# A minibinder against a bacterial Hint domain-containing protein

The binder covered a largely nonpolar surface of its target, a bacterial Hedgehog/Intein (Hint) domain-containing protein. Several β-strands made up most of this surface, bordered by loops and one side of a helix. Structures were computed rather than measured, and calculation alone decided whether a change strengthened, weakened or maintained binding.

Target sequence: MYSIQTQCPRVSGSPLVLARRSSSLAVLQGELRFSEGHRLVVREYLNADSNGVFIRRYSYEILRGQEKVTWFDSQPHPDAPDLASTHPHHRHIPPDIKHNRVPAPEISFASPNLERIVAEVDRLTHTHGAR

Starting binder, 75 residues: LKKDYKNESFVVKITASMLGLIPFVFGNIVLLQSAIENDDVEKAKEVARAFKEKPEIYDQFKEEQRKVLDEIIKQ

Predicted structure:
Amino acid sequence: MYSIQTQCPRVSGSPLVLARRSSSLAVLQGELRFSEGHRLVVREYLNADSNGVFIRRYSYEILRGQEKVTWFDSQPHPDAPDLASTHPHHRHIPPDIKHNRVPAPEISFASPNLERIVAEVDRLTHTHGAR
Amino acid sequence: LKKDYKNESFVVKITASMLGLIPFVFGNIVLLQSAIENDDVEKAKEVARAFKEKPEIYDQFKEEQRKVLDEIIKQ
């Protein structure tokens, strides 16, 4: 039985970069590496206004090795009734991962997502490590 | 406030320990740049101190950017 380090955010270096694109817009992008070959590829567009900071759009891709395991994105699909409950948030899952979209109730524009997403990747590494 | 501070972009690396602080980081970069643009010395000092009081954020700025923050605090 293999034990995997449970402190998931322990990645080498400082892998995400926040860079301003205009007075009120920034892009957060990069890759977080986890154990068992898992990686989280992040692109997140942040806006600031008088009410505070919010997410304008995002992509969070979870990979293991060369394979995309799942990903979340905010591309609108207004003609997809199966996605309406969390519009525009959705998750791509196997099989046919490029086209297989389901609702993503855990995602928000109004509050940070990445701690929640990182915790999910960490859980995946623990289940793989226990095998 | 020095003229060349207006050109500072404040690109910052985000570590895993900072993920919950991203709104704080971006929000305060916006406030700082507005204060610099408007020559609002006391607001610029306030925001620069707020960054320096969080070493997990302050240490992720480049050396040149940390120097700008420190110089603003001394105004």

In the starting model, a binder loop ran alongside the target, with backbone hydrogen bonds from binder Val12 to target Leu18 and from binder Ile14 to target Leu16. Farther along, binder Leu19 reached the target helix, and the binder's second helix lay across the strands. Each trial was built on and compared with the parent, the best design up to that point.

## The binder loop and the start of the second helix

Trial 1 made the change L21Q in the loop, and predicted binding was essentially unchanged. Neither leucine nor glutamine kept up a contact with the target, which probably explains why a polar side chain could stand in for a greasy one. The starting design remained the parent.

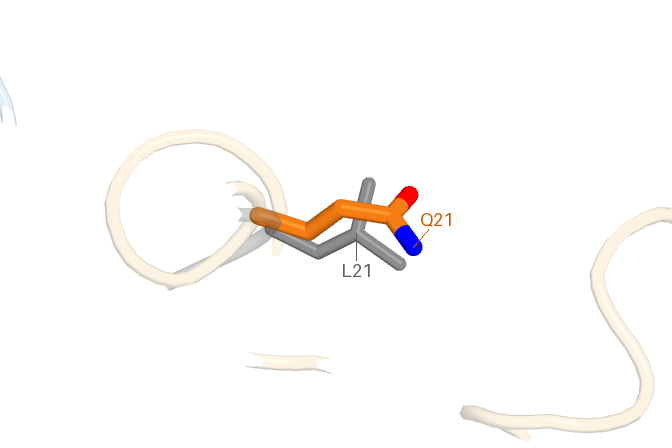
L21Q, with no target residue near enough to draw; close-ups show the old side chain in gray, the new one in orange and target residues in blue. In every panel, a dashed line is a polar contact in that particular model; the description keeps to bonds found in a majority of the models.

Trial 2 combined F10W, K13R and F51L, and was favored by the calculation. In the loop, binder Lys13 had only grazed target Leu16 and Val17, whereas arginine rested against target Pro15. Its flat guanidinium group may suit a proline ring. Binder Trp10 just brushed target Leu18, as phenylalanine had, and position 51 in the third helix stayed clear of the target. Binder Val25 loosened its contact with target Leu18. No single change could be credited, and all three passed into the new parent.

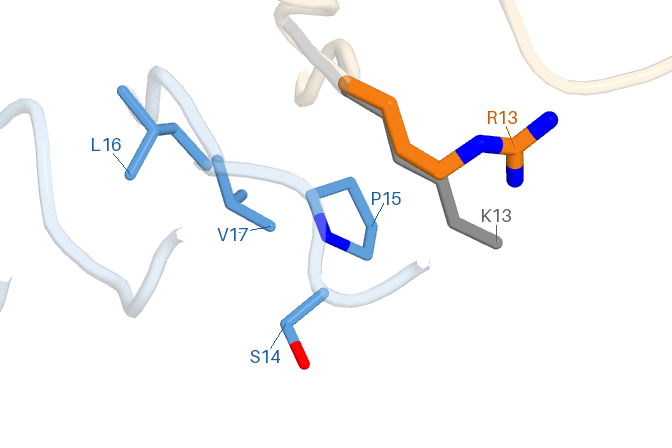
K13R beside target Ser14, Pro15, Leu16 and Val17.

In trial 3, S9T, I22R and F26W made predicted binding much weaker, and the binder could no longer be placed reliably. In the parent's second helix, Ile22 lay against target Leu28, while Phe26 nestled among target Ser24, Leu25, Ala26, Leu46, Asn47, Ala48 and Val53. Tryptophan may have been too large for that site, and arginine brought charge to a nonpolar contact. Binder Ser9 had been peripheral, skimming target Arg20.

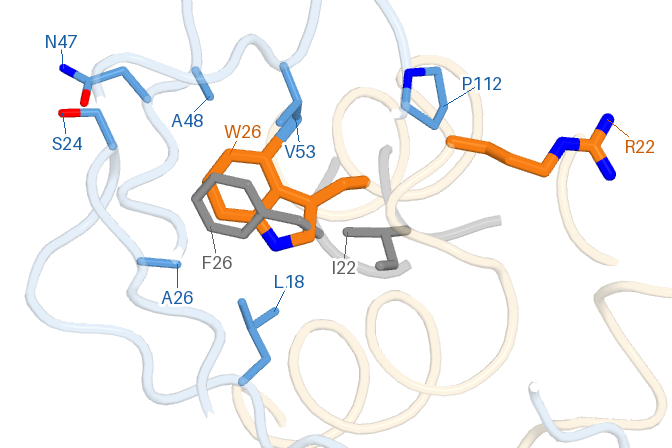
F26W and I22R with target residues including Leu18, Ala26, Ala48 and Val53.

## The paired backbone and the contacts around it

Trial 4, with V11A, V12F and L19V in the loop, was strongly disfavored by the calculation and gave no dependable complex. Binder Val11 had touched target Ala19, Val12 had rested on target Leu18, and Leu19 had reached target Leu114 and Val118. Shortening two of these side chains could have left gaps, while phenylalanine may have crowded the backbone pairing.

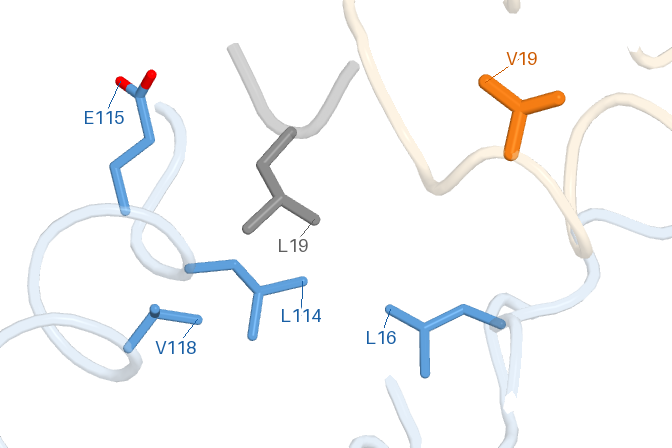
L19V laid onto the parent's pose, near target Leu16, Leu114, Glu115 and Val118.

Trial 5 tested V11A, R13Q and V25T, which were computed to be very unfavorable. The binding mode became uncertain. The changes altered the side chains facing target Ala19 and Pro15 and put a hydroxyl at the fringe of target Leu18. V11A had now appeared in two much weaker predictions, suggesting a role for binder Val11, though it was never changed alone.

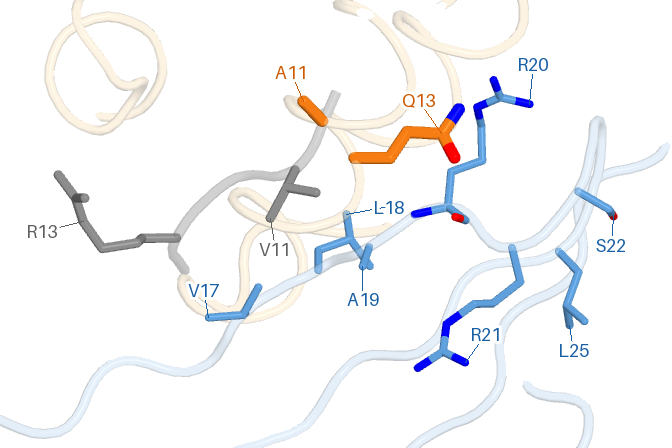
R13Q and V11A superimposed on the parent's pose, with target residues including Val17, Leu18, Ala19 and Arg20.

Predicted binding was far weaker in trial 6, which introduced I14M, L19F and F26Y, and no trustworthy pose emerged. Besides its backbone bond, binder Ile14 had fitted against target Leu16, Leu18 and Leu28. A flexible methionine might fill this leucine cluster less snugly. Tyrosine added a hydroxyl to the enclosed ring at binder position 26, and phenylalanine added bulk by the target helix. Any of these could have contributed.

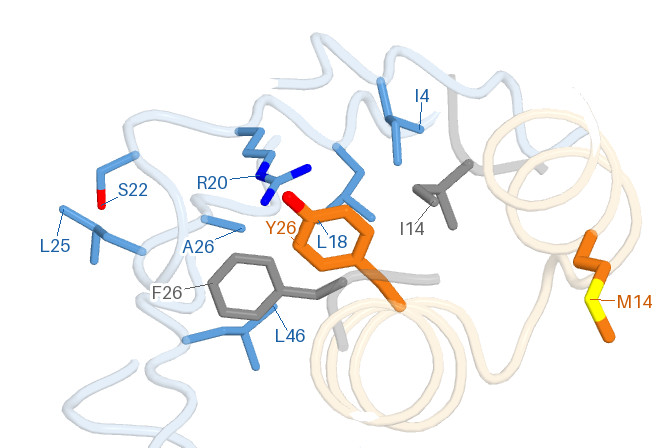
F26Y and I14M with target residues including Leu18, Arg20, Leu25, Ala26 and Leu46.

The calculation heavily disfavored R13H, I22Q and I29V in trial 7, leaving the binder's placement unresolved. Glutamine, like arginine earlier, put a polar group where binder Ile22 had met target Leu28, a plausible cost. Histidine replaced the arginine next to target Pro15, and valine trimmed a helix residue that had made only a glancing contact with target Arg20.

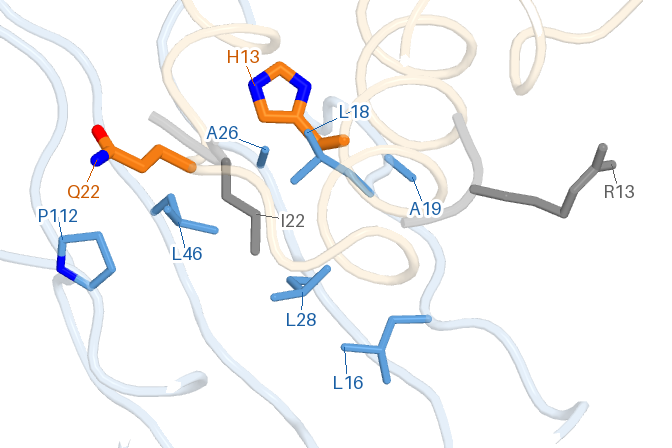
I22Q and R13H overlaid on the parent's pose, near target residues including Leu16, Leu18, Leu28 and Leu46.

Trial 8 brought V12W, I14Y and G20R into the loop and was computed to be highly unfavorable, with no reliable docking. Both residues that paired with the target backbone went from compact, β-branched side chains to large aromatics, which may have forced the chains apart. Binder Gly20 had been just within reach of target Glu115, but any attraction from an arginine there did not rescue the combination.

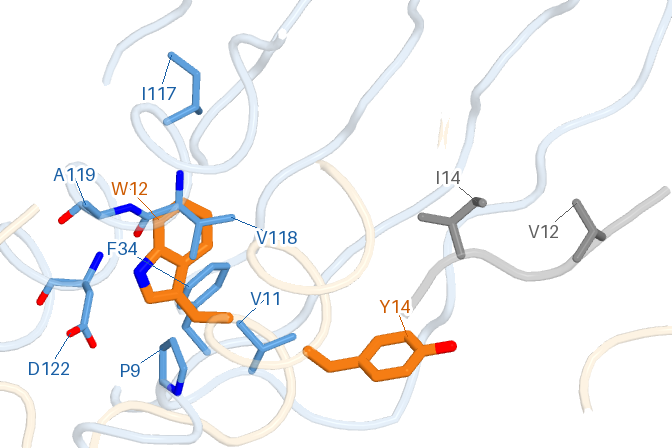
I14Y and V12W placed on the parent's pose, with target residues including Pro9, Val11, Phe34 and Val118.

## The binder's helices and the edges of the site

Trial 9 changed the second helix with F26N, G27P and Q33L, and predicted binding was much weaker. The model did not settle on a credible complex. Asparagine, small and polar, could hardly reproduce the broad contact of binder Phe26. Proline at position 27, near target Val53, may have distorted the helix, and leucine removed the amide that had lain against target Arg20.

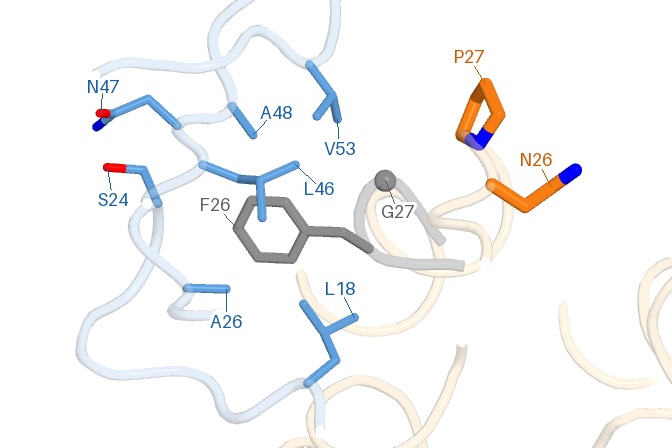
F26N and G27P laid onto the parent's pose, with target residues including Ala26, Leu46, Ala48 and Val53.

In trial 10, the single change Q65D was strongly disfavored by the calculation, and the pose became unreliable. Binder Gln65 sat in the fifth helix with no lasting target contact, so the contacts did not explain this result. Aspartate is a poor helix former, and an effect on the binder's own fold was one possibility.

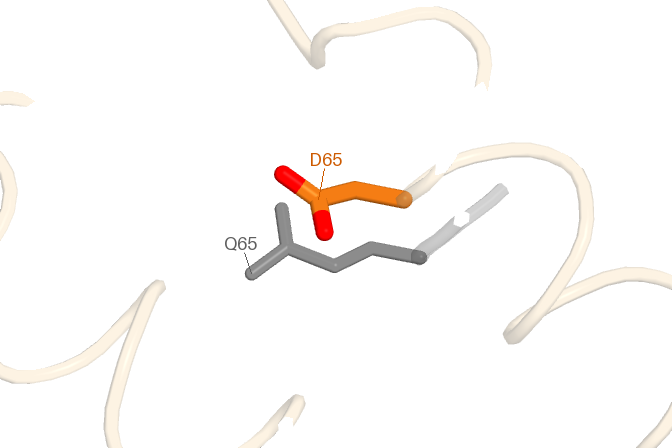
Q65D superimposed on the parent's pose, with no target residue near enough to draw.

Trial 11 combined E8V, A16E and L31K, and predicted binding was stronger. In the loop, binder Ala16 had touched target Val11; glutamate instead lay along target Arg10 and formed a salt bridge with it. Binder position 8 gave up a faint contact with target Arg20, and position 31 in the second helix remained off the interface. Binder Val25 regained target Leu18, while binder Leu19 lost target Val118. The charge pair was the most evident explanation, although it was not isolated. All three changes were carried forward in the new parent.

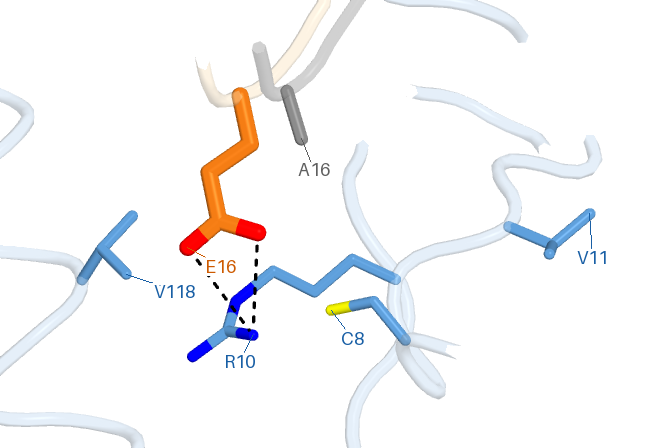
A16E with target Cys8, Arg10, Val11 and Val118.

## The second helix over the target strands

R13A, I22P and F26N, made together in trial 12, were computed to be very unfavorable and yielded no convincing arrangement of the two proteins. Binder Arg13 had only light contacts in this parent, around target Pro15. The helix changes seemed the likelier cause, since proline displaced the isoleucine on target Leu28 and asparagine again replaced the central aromatic ring.

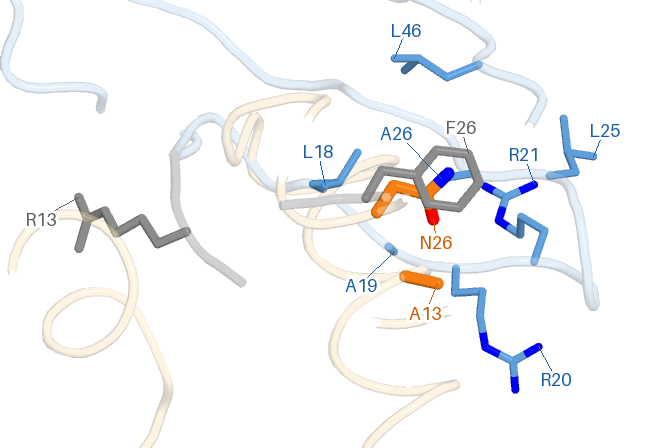
F26N and R13A overlaid on the parent's pose, with target residues including Leu18, Arg20, Ala26 and Leu46.

Trial 13 made V25S, G27E and Q33M in the same helix, and predicted binding was far weaker. Here the contacts could still be followed. Serine only grazed target Leu18, which valine had covered, and glutamate pressed against target Val53, which glycine had hardly reached. Methionine kept the contact with target Arg20, and binder Glu16 picked up target Val11. Losing nonpolar packing and setting an acid against a valine may have outweighed the added contact.

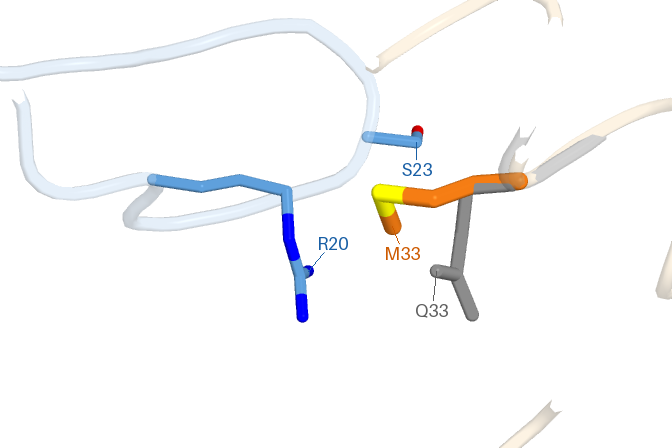
Q33M beside target Arg20 and Ser23.

The calculation favored P23F, the only change in trial 14. Binder Pro23 had touched target Val53 and Pro112. Phenylalanine kept both and extended to target Leu46, Phe54 and Ile55 on the strands and Ala110 and Ser111 in the adjoining loop. The ring apparently filled a hydrophobic recess that proline had left largely empty. A backbone hydrogen bond between binder Trp10 and target Arg20 was lost, but the variant still became the parent.

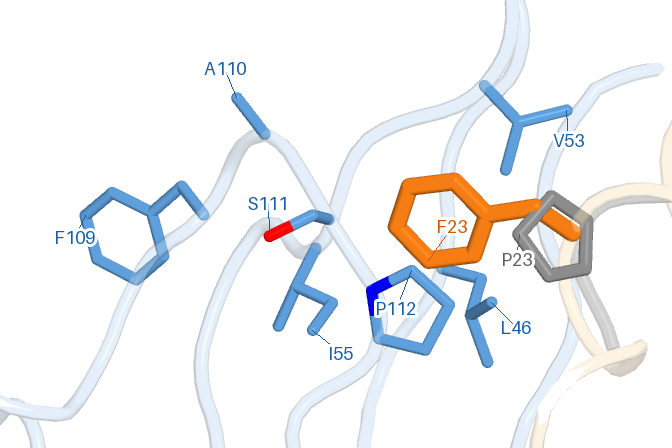
P23F among target Leu46, Val53, Ile55, Phe109, Ala110, Ser111 and Pro112.

## The loop between the target's strand and helix

Trial 15 introduced V12E, E16Q and L19K, which were computed to be strongly unfavorable. Binder Glu12 kept the backbone bond to target Leu18 but lost the side-chain packing. Neutral Gln16 gave up the salt bridge with target Arg10 and lay against target Cys8 and Val11. Lys19 touched target Glu115 and Val118 as well as Leu114, but without a salt bridge. Broader contact apparently did not make up for the lost charge pair and for charges placed beside nonpolar residues.

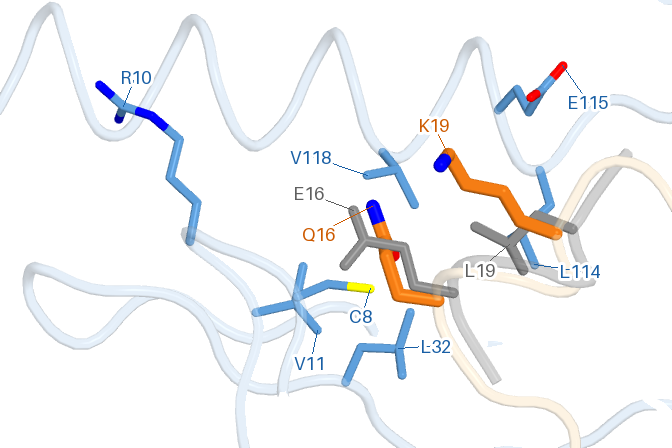
L19K and E16Q with target residues including Cys8, Arg10, Val11, Leu114, Glu115 and Val118.

With V12I, E16M and F26L in trial 16, predicted binding was much weaker and the binder had no well-defined position. All three new side chains were hydrophobic, but methionine could not pair with the charge of target Arg10, and leucine lacked the flat ring of binder Phe26. Isoleucine also added bulk against target Leu18. Their separate effects could not be told apart.

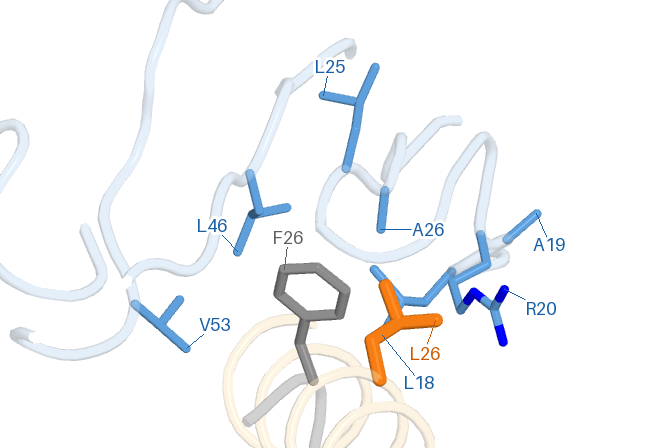
F26L placed on the parent's pose, with target residues including Leu25, Ala26, Leu46 and Val53.

## The complex as a whole

The best design came from trial 14 and carried E8V, F10W, K13R, A16E, P23F, L31K and F51L. Its predicted binding was far stronger than that of the starting design, and its interface was modelled with confidence.

Final binder: LKKDYKNVSWVVRITESMLGLIFFVFGNIVKLQSAIENDDVEKAKEVARALKEKPEIYDQFKEEQRKVLDEIIKQ

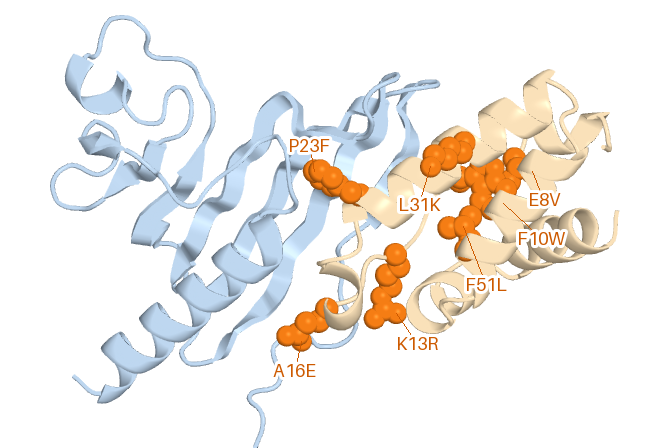
The whole final complex, with the target in pale blue, the binder in pale orange and side chains that differ from the start as orange spheres.

## What this target wants from a binder

The predictions favored two aromatic anchors on the binder's second helix. Phe23 filled the space between target Leu46, Val53, Ile55 and Pro112, and was the only gain traced to a single change. Phe26 sat among target Ala26, Leu46, Ala48 and Val53. Around them, binder Ile22, Val25 and Val30 made nonpolar contacts with target Leu28, Leu18 and Ala48, respectively, and Gln33 lay against target Arg20.

In the binder loop, the predictions favored compact, branched side chains at Val11, Val12 and Ile14, with the latter two hydrogen-bonded to the target backbone. They also favored designs with an acid at position 16 facing target Arg10 and leucine at 19 against target Leu114. Arg13 near target Pro15 belonged to a favored combination.

The calculation disfavored designs with aromatics at binder positions 12 or 14, polar or charged residues on the nonpolar contacts, new prolines in the second helix, or any tested replacement of Phe26. These warnings came from grouped changes, so each is tentative for its own position. Distance from the interface was no guarantee of tolerance either: L21Q was computed to be neutral, but Q65D alone was strongly disfavored.